The target, a DUF6504 family protein from Nonomuraea: MLMLVRRYDEPAQAETEPGEAGSVRPLKFRAWGSTYLVTEVLHYWSEDRQWWKPGASADPRPIWFWRVRAVGTRQATVVLREDAGTWTVVGIED

The starting binder, a nanobody: EVQLVESGGGVVQPGGSLRLSCVASRISASSLNIAWYRQTPGNQRDWLATILSNGSLYYADSVKGRFTVSRDNAKNTVYLQMNSLRPEDTALYYCRDLRDSYWGQGTLVTVSS

Computed backbone of the complex, before any changes:
Amino acid sequence: MLMLVRRYDEPAQAETEPGEAGSVRPLKFRAWGSTYLVTEVLHYWSEDRQWWKPGASADPRPIWFWRVRAVGTRQATVVLREDAGTWTVVGIED
Amino acid sequence: EVQLVESGGGVVQPGGSLRLSCVASRISASSLNIAWYRQTPGNQRDWLATILSNGSLYYADSVKGRFTVSRDNAKNTVYLQMNSLRPEDTALYYCRDLRDSYWGQGTLVTVSS
Repeated sequence: MLMLVRRYDEPAQAETEPGEAGSVRPLKFRAWGSTYLVTEVLHYWSEDRQWWKPGASADPRPIWFWRVRAVGTRQATVVLREDAGTWTVVGIED
Repeated sequence: EVQLVESGGGVVQPGGSLRLSCVASRISASSLNIAWYRQTPGNQRDWLATILSNGSLYYADSVKGRFTVSRDNAKNTVYLQMNSLRPEDTALYYCRDLRDSYWGQGTLVTVSS
């Protein structure tokens, strides 16, 4: 089905547990002044930093993305970005 | 790899009660974040309730006050106690650790007079 995701840059704080391949799996997150419980992880993936290009970060750790179903003030499917402990909501699917 | 098996489904009358079991093997249930879901044909699975490894409990509005999750570490089992059952609770019920990528067979609950 159509996966139109509006792009966002909303800071988040997550409670996590260890995930696969060195990732950290989100259990709950706070965004927009509210707390959301992750009820299902639909998909997750990583993107490598392009450390070989001029001006790129030397950090070898990947950036992780998590497409999750979550409940808080409303139920939503969101995409979370995790970059070395920093969490951001980067997409919402309505 | 964690394996969770649902059981305890059956046929009950409206207003009745039923307790479902989610039995873990090869890992302690107390180390898992376990959630219950249900599904009717042609629909997405609905989230019902979650028990986190730290014991925190969360319920969907549709089942608050009627359904209760508990964990029995000695039996390595998470339970879903369902009270005041209604015909719309008829569904295939699943339990799942949030780390899993697959679904079990589920256990069928039928509420009919």

The site lies on the target's β-strands, where hydrophobic side chains sit among charged ones. From the binder's framework, W47 rests on the target's L37, T39 and V71, and Y37 hydrogen-bonds to the backbone of T39. The CDR loops reach the target's E17, R25, L27, K28, L37 and E40. Numbering runs sequentially along each chain and follows no antibody scheme.

All structures and effects here come from a prediction model, and real binding may differ. Each design changes the template, meaning the best binder so far.

The first design, N33→D, registers a steep drop in predicted affinity. In CDR1, N33 hydrogen-bonds to the target's E17 and lies against L27, whereas the aspartate version has no reliable placement. Aspartate lacks the amide's hydrogen bond donor and would bring a negative charge up to a glutamate, a likely cause.

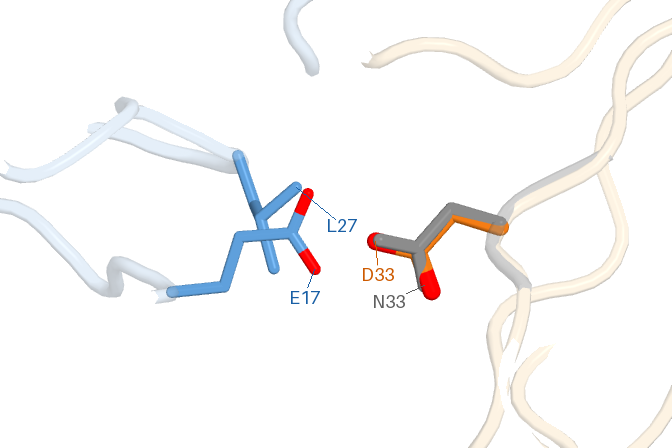
N33→D overlaid on the template's pose near the target's E17 and L27, with the old side chain gray, the new one orange and target residues blue. Here and below, any dashes link polar atoms that lie close in one sampled model; some don't hold up in repeat predictions, and the text doesn't count them.

With R99→K, the modelled interaction is badly undermined. R99, in CDR3, lies against the target's R25, and with lysine the binder cannot be positioned confidently. The charge is kept, so arginine's longer reach or flat guanidinium group may matter in this setting.

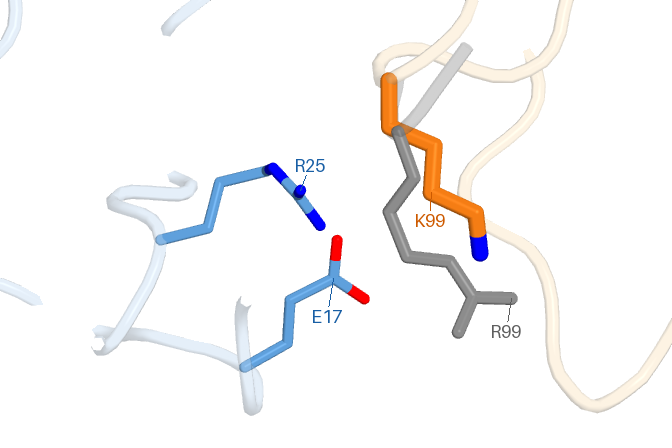
R99→K with the target's E17 and R25.

Given I34→V, the binder's grip is expected to stay about the same. Neither side chain at this CDR1 position keeps contact with the target, which fits the small effect of losing a methyl group. The template keeps I34.

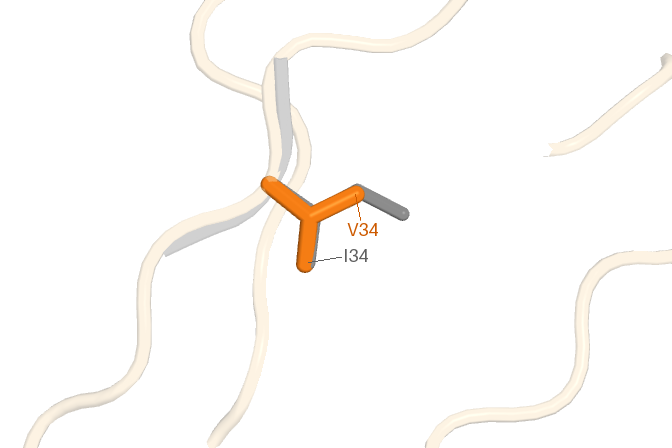
I34→V, with no target residue near enough to draw.

Judged against the template, Y58→W improves predicted binding. In CDR2, tyrosine hydrogen-bonds to the target's K28 and touches K28 and L37. Tryptophan gives up the hydrogen bond but keeps both contacts and adds T35, while the binder's T50 and L52 settle against L37. Broader cover over this largely nonpolar patch seems worth more than the lost bond. W58 joins the template.

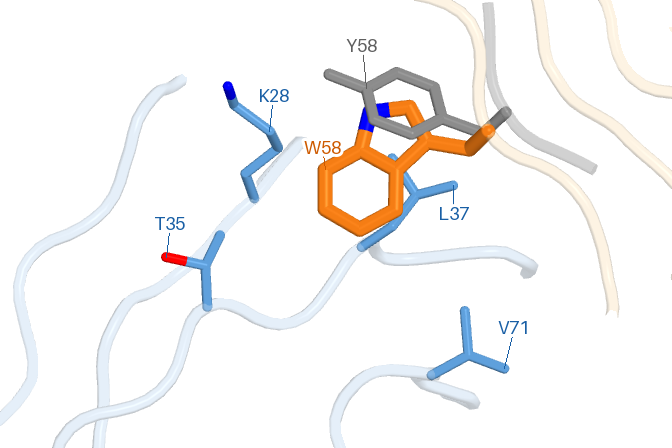
Y58→W with the target's K28, T35, L37 and V71.

The combination L52→T + L98→M + R99→N sharply reduces computed affinity. In the template, L52 touches the target's L37, L98 in CDR3 grazes V38 and T39, and R99 now lies against E17. No dependable complex emerges. Shrinking L52 or removing the charge near E17 could each hurt, but the three changes cannot be separated.

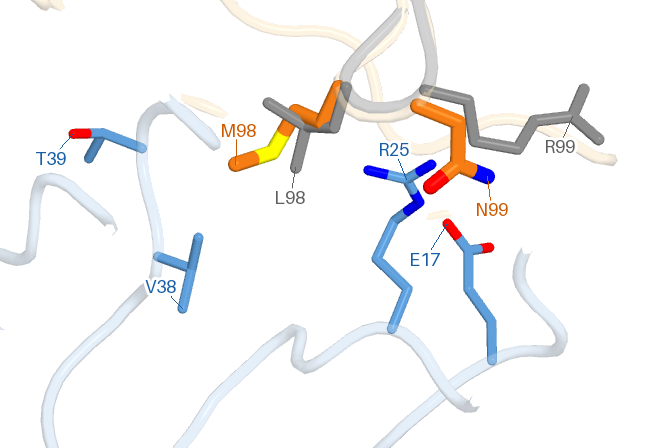
L98→M and R99→N overlaid on the template's pose, with the target's E17, R25, V38 and T39.

What N33→Y + L98→E + R99→Q does to predicted binding is weaken it greatly, leaving the binder's position uncertain. The target's E17 loses both its amide partner and a positive neighbor, and a new carboxylate would sit near V38 and the acidic E40. Any of these could be responsible.

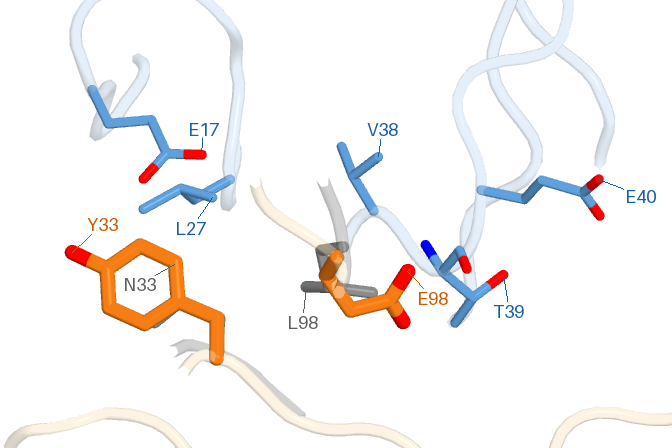
N33→Y and L98→E overlaid on the template's pose, with the target's E17, L27, V38, T39 and E40.

R99→K, this time alongside W58, reads as a large fall in modelled affinity. Arginine here touches the target's E17, and lysine again yields no trustworthy pose. Lysine can pair with glutamate too, so the contacts do not fully explain the loss.

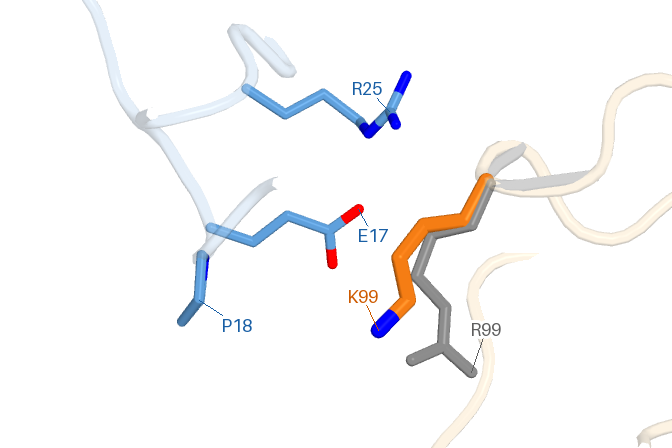
R99→K overlaid on the template's pose, with the target's E17, P18 and R25.

Owing to L52→F, the predicted interaction is severely weakened. Leucine fits against the target's L37, but with phenylalanine there is no convincing arrangement. Both are hydrophobic, which suggests that shape matters here and a rigid ring is hard to accommodate.

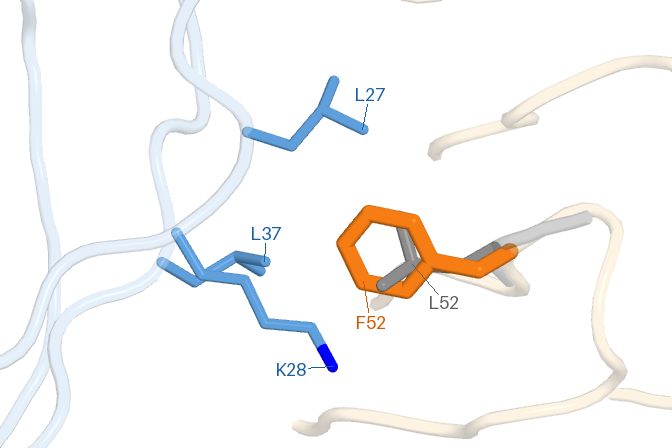
L52→F with the target's L27, K28 and L37.

With T50→V + L52→P + W58→L in place, the binder's hold is expected to loosen drastically, and no clear pose remains. All three original residues touch the target's L37, and W58 also covers K28 and T35. The replacements are nonpolar, but leucine offers less surface than tryptophan and proline may distort CDR2. Their separate effects are unknown.

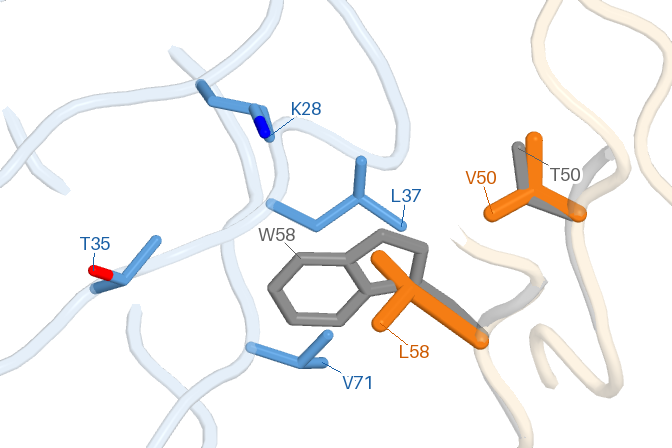
W58→L and T50→V overlaid on the template's pose, with the target's K28, T35, L37 and V71.

Compared with the template, R96→Y + L98→I + R99→V gives far poorer predicted binding and no settled pose. In CDR3, R96 forms a salt bridge with the target's E40, L98 brushes V38 and T39, and R99 touches E17. Removing both positive charges from beside two glutamates is a plausible cause, though no single change can be blamed.

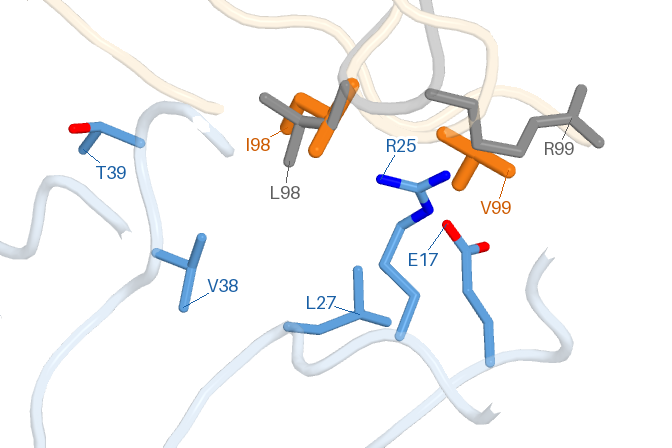
L98→I and R99→V overlaid on the template's pose, with the target's E17, R25, L27, V38 and T39.

In the modelled complex, R96→K is roughly neutral for affinity. Arginine's salt bridge to the target's E40 gives way to a glancing contact from lysine. That bridge appears dispensable, at least while the positive charge remains. The template keeps R96.

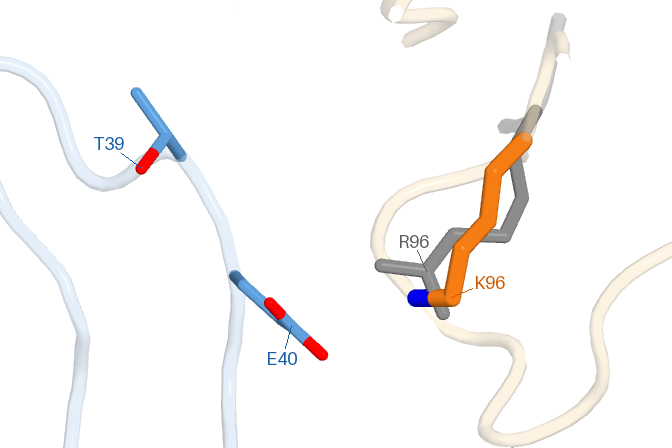
R96→K with the target's T39 and E40.

The effect of A29→V + R96→K + R99→K is to strengthen predicted binding. Position 29 in CDR1 has no lasting target contact before or after. K96 lets go of the target's E40, and position 99 shifts from E17 to R25. Elsewhere, the binder's Q44 gains a hydrogen bond to the target's R69, and L98 now lies against L27, V38 and E40.

Alone, R96→K is neutral and R99→K is very costly, so the changes seem to depend on one another, perhaps through loop shape. The contacts do not say which deserves the credit. All three enter the template.

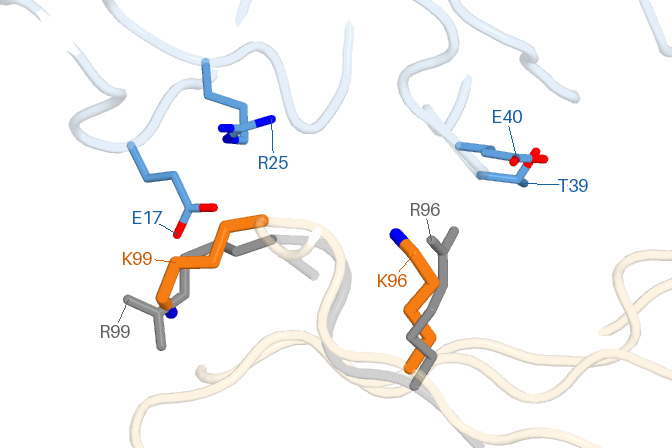
R99→K and R96→K with the target's E17, R25, T39 and E40.

For N33→G, the computed affinity is down, and by a lot. Glycine has no side chain to bond with the target's E17 or touch L27, and the binder's placement becomes uncertain. Together with the aspartate result, this suggests that avoiding a negative charge is not enough and the amide itself is useful.

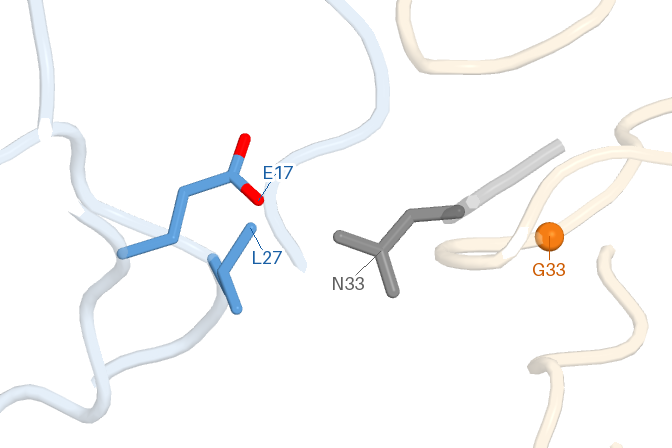
N33→G with the target's E17 and L27.

As a result of L98→D, the modelled interaction is heavily undermined. Leucine sits against the target's L27, V38 and E40, while aspartate gives no credible complex. Burying a carboxylate between two hydrophobic residues and a glutamate probably means both shedding its water and facing a like charge.

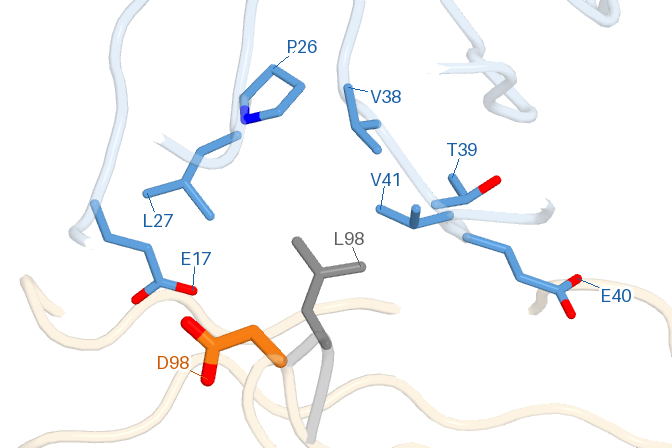
L98→D overlaid on the template's pose, with target residues including L27, V38, T39 and E40.

When L52→Q + L98→R + K99→Y is present, the binder's hold is predicted to slacken greatly, with no reliable pose. Both leucines, one on the target's L37 and one beside L27 and V38, become polar, and a ring replaces the lysine touching R25. Arginine might suit nearby E40, but any such benefit fails to rescue this combination.

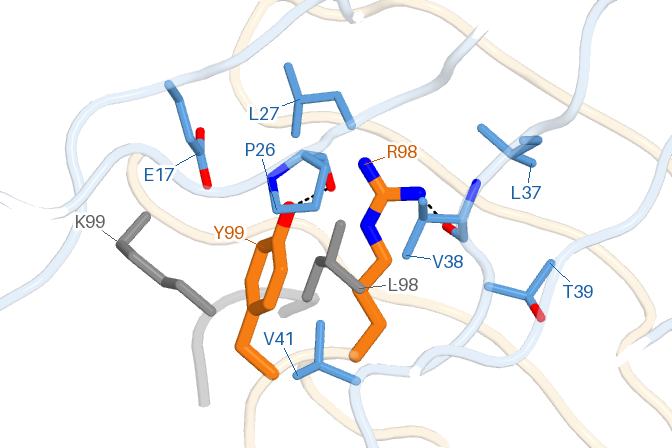
L98→R and K99→Y with target residues including E17, L27, V38 and T39.

Set against the template, L98→I confers better predicted binding. Leucine touches the target's L27, V38 and E40, whereas isoleucine rests on V38 and T39, and its backbone hydrogen-bonds to the backbone of V41. The binder's K96 gains a salt bridge to E40, while Q44 loses its bond to R69.

Isoleucine's β-branching favors an extended backbone, which may help CDR3 line up with the target's strand. Its earlier poor showing came on another template and with both arginines removed. I98 is kept.

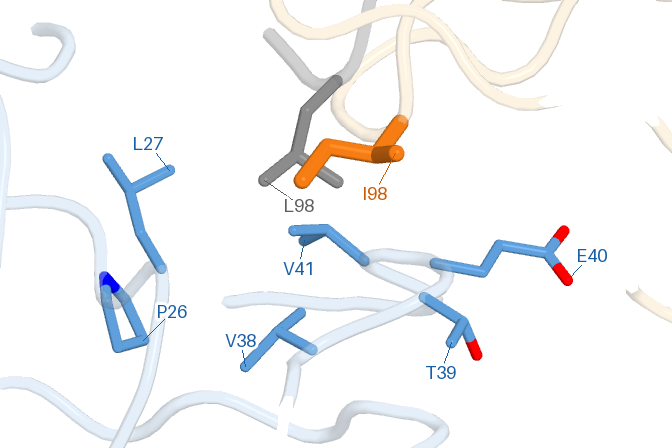
L98→I with the target's P26, L27, V38, T39, E40 and V41.

That last design is the best overall, carrying A29→V + Y58→W + R96→K + L98→I + R99→K. Its predicted binding is far better than the starting binder's, although the modelled interface is only moderately certain.

The final sequence: EVQLVESGGGVVQPGGSLRLSCVASRISVSSLNIAWYRQTPGNQRDWLATILSNGSLWYADSVKGRFTVSRDNAKNTVYLQMNSLRPEDTALYYCKDIKDSYWGQGTLVTVSS

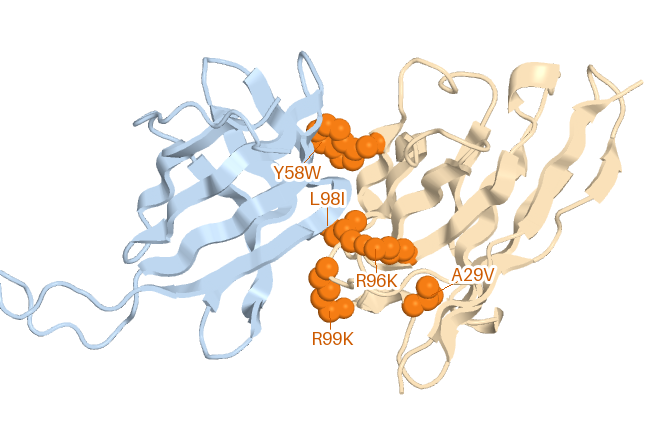
The final complex, with the target pale blue, the binder pale orange and the side chains that differ from the start as orange spheres.

For this target, the predictions favor a binder that covers its L37 with well-fitted hydrophobic side chains: W47, leucine at 52 and a broad tryptophan at 58. They favor asparagine at binder position 33 to bond with the target's E17, and isoleucine at 98 to lie on V38 and T39 while pairing with the backbone of V41. The binder's Y37 also bonds to the target's backbone, though neither it nor W47 is tested by a change.

The best models keep positive residues at binder positions 96 and 99, ending with lysines beside the target's E40 and R25, but lysine at 99 fares well only in the company of V29 and K96. The predictions argue against acidic residues at 33 or 98, glycine at 33, phenylalanine at 52, and combinations that strip the packing around the target's L37 or the positive charge from CDR3.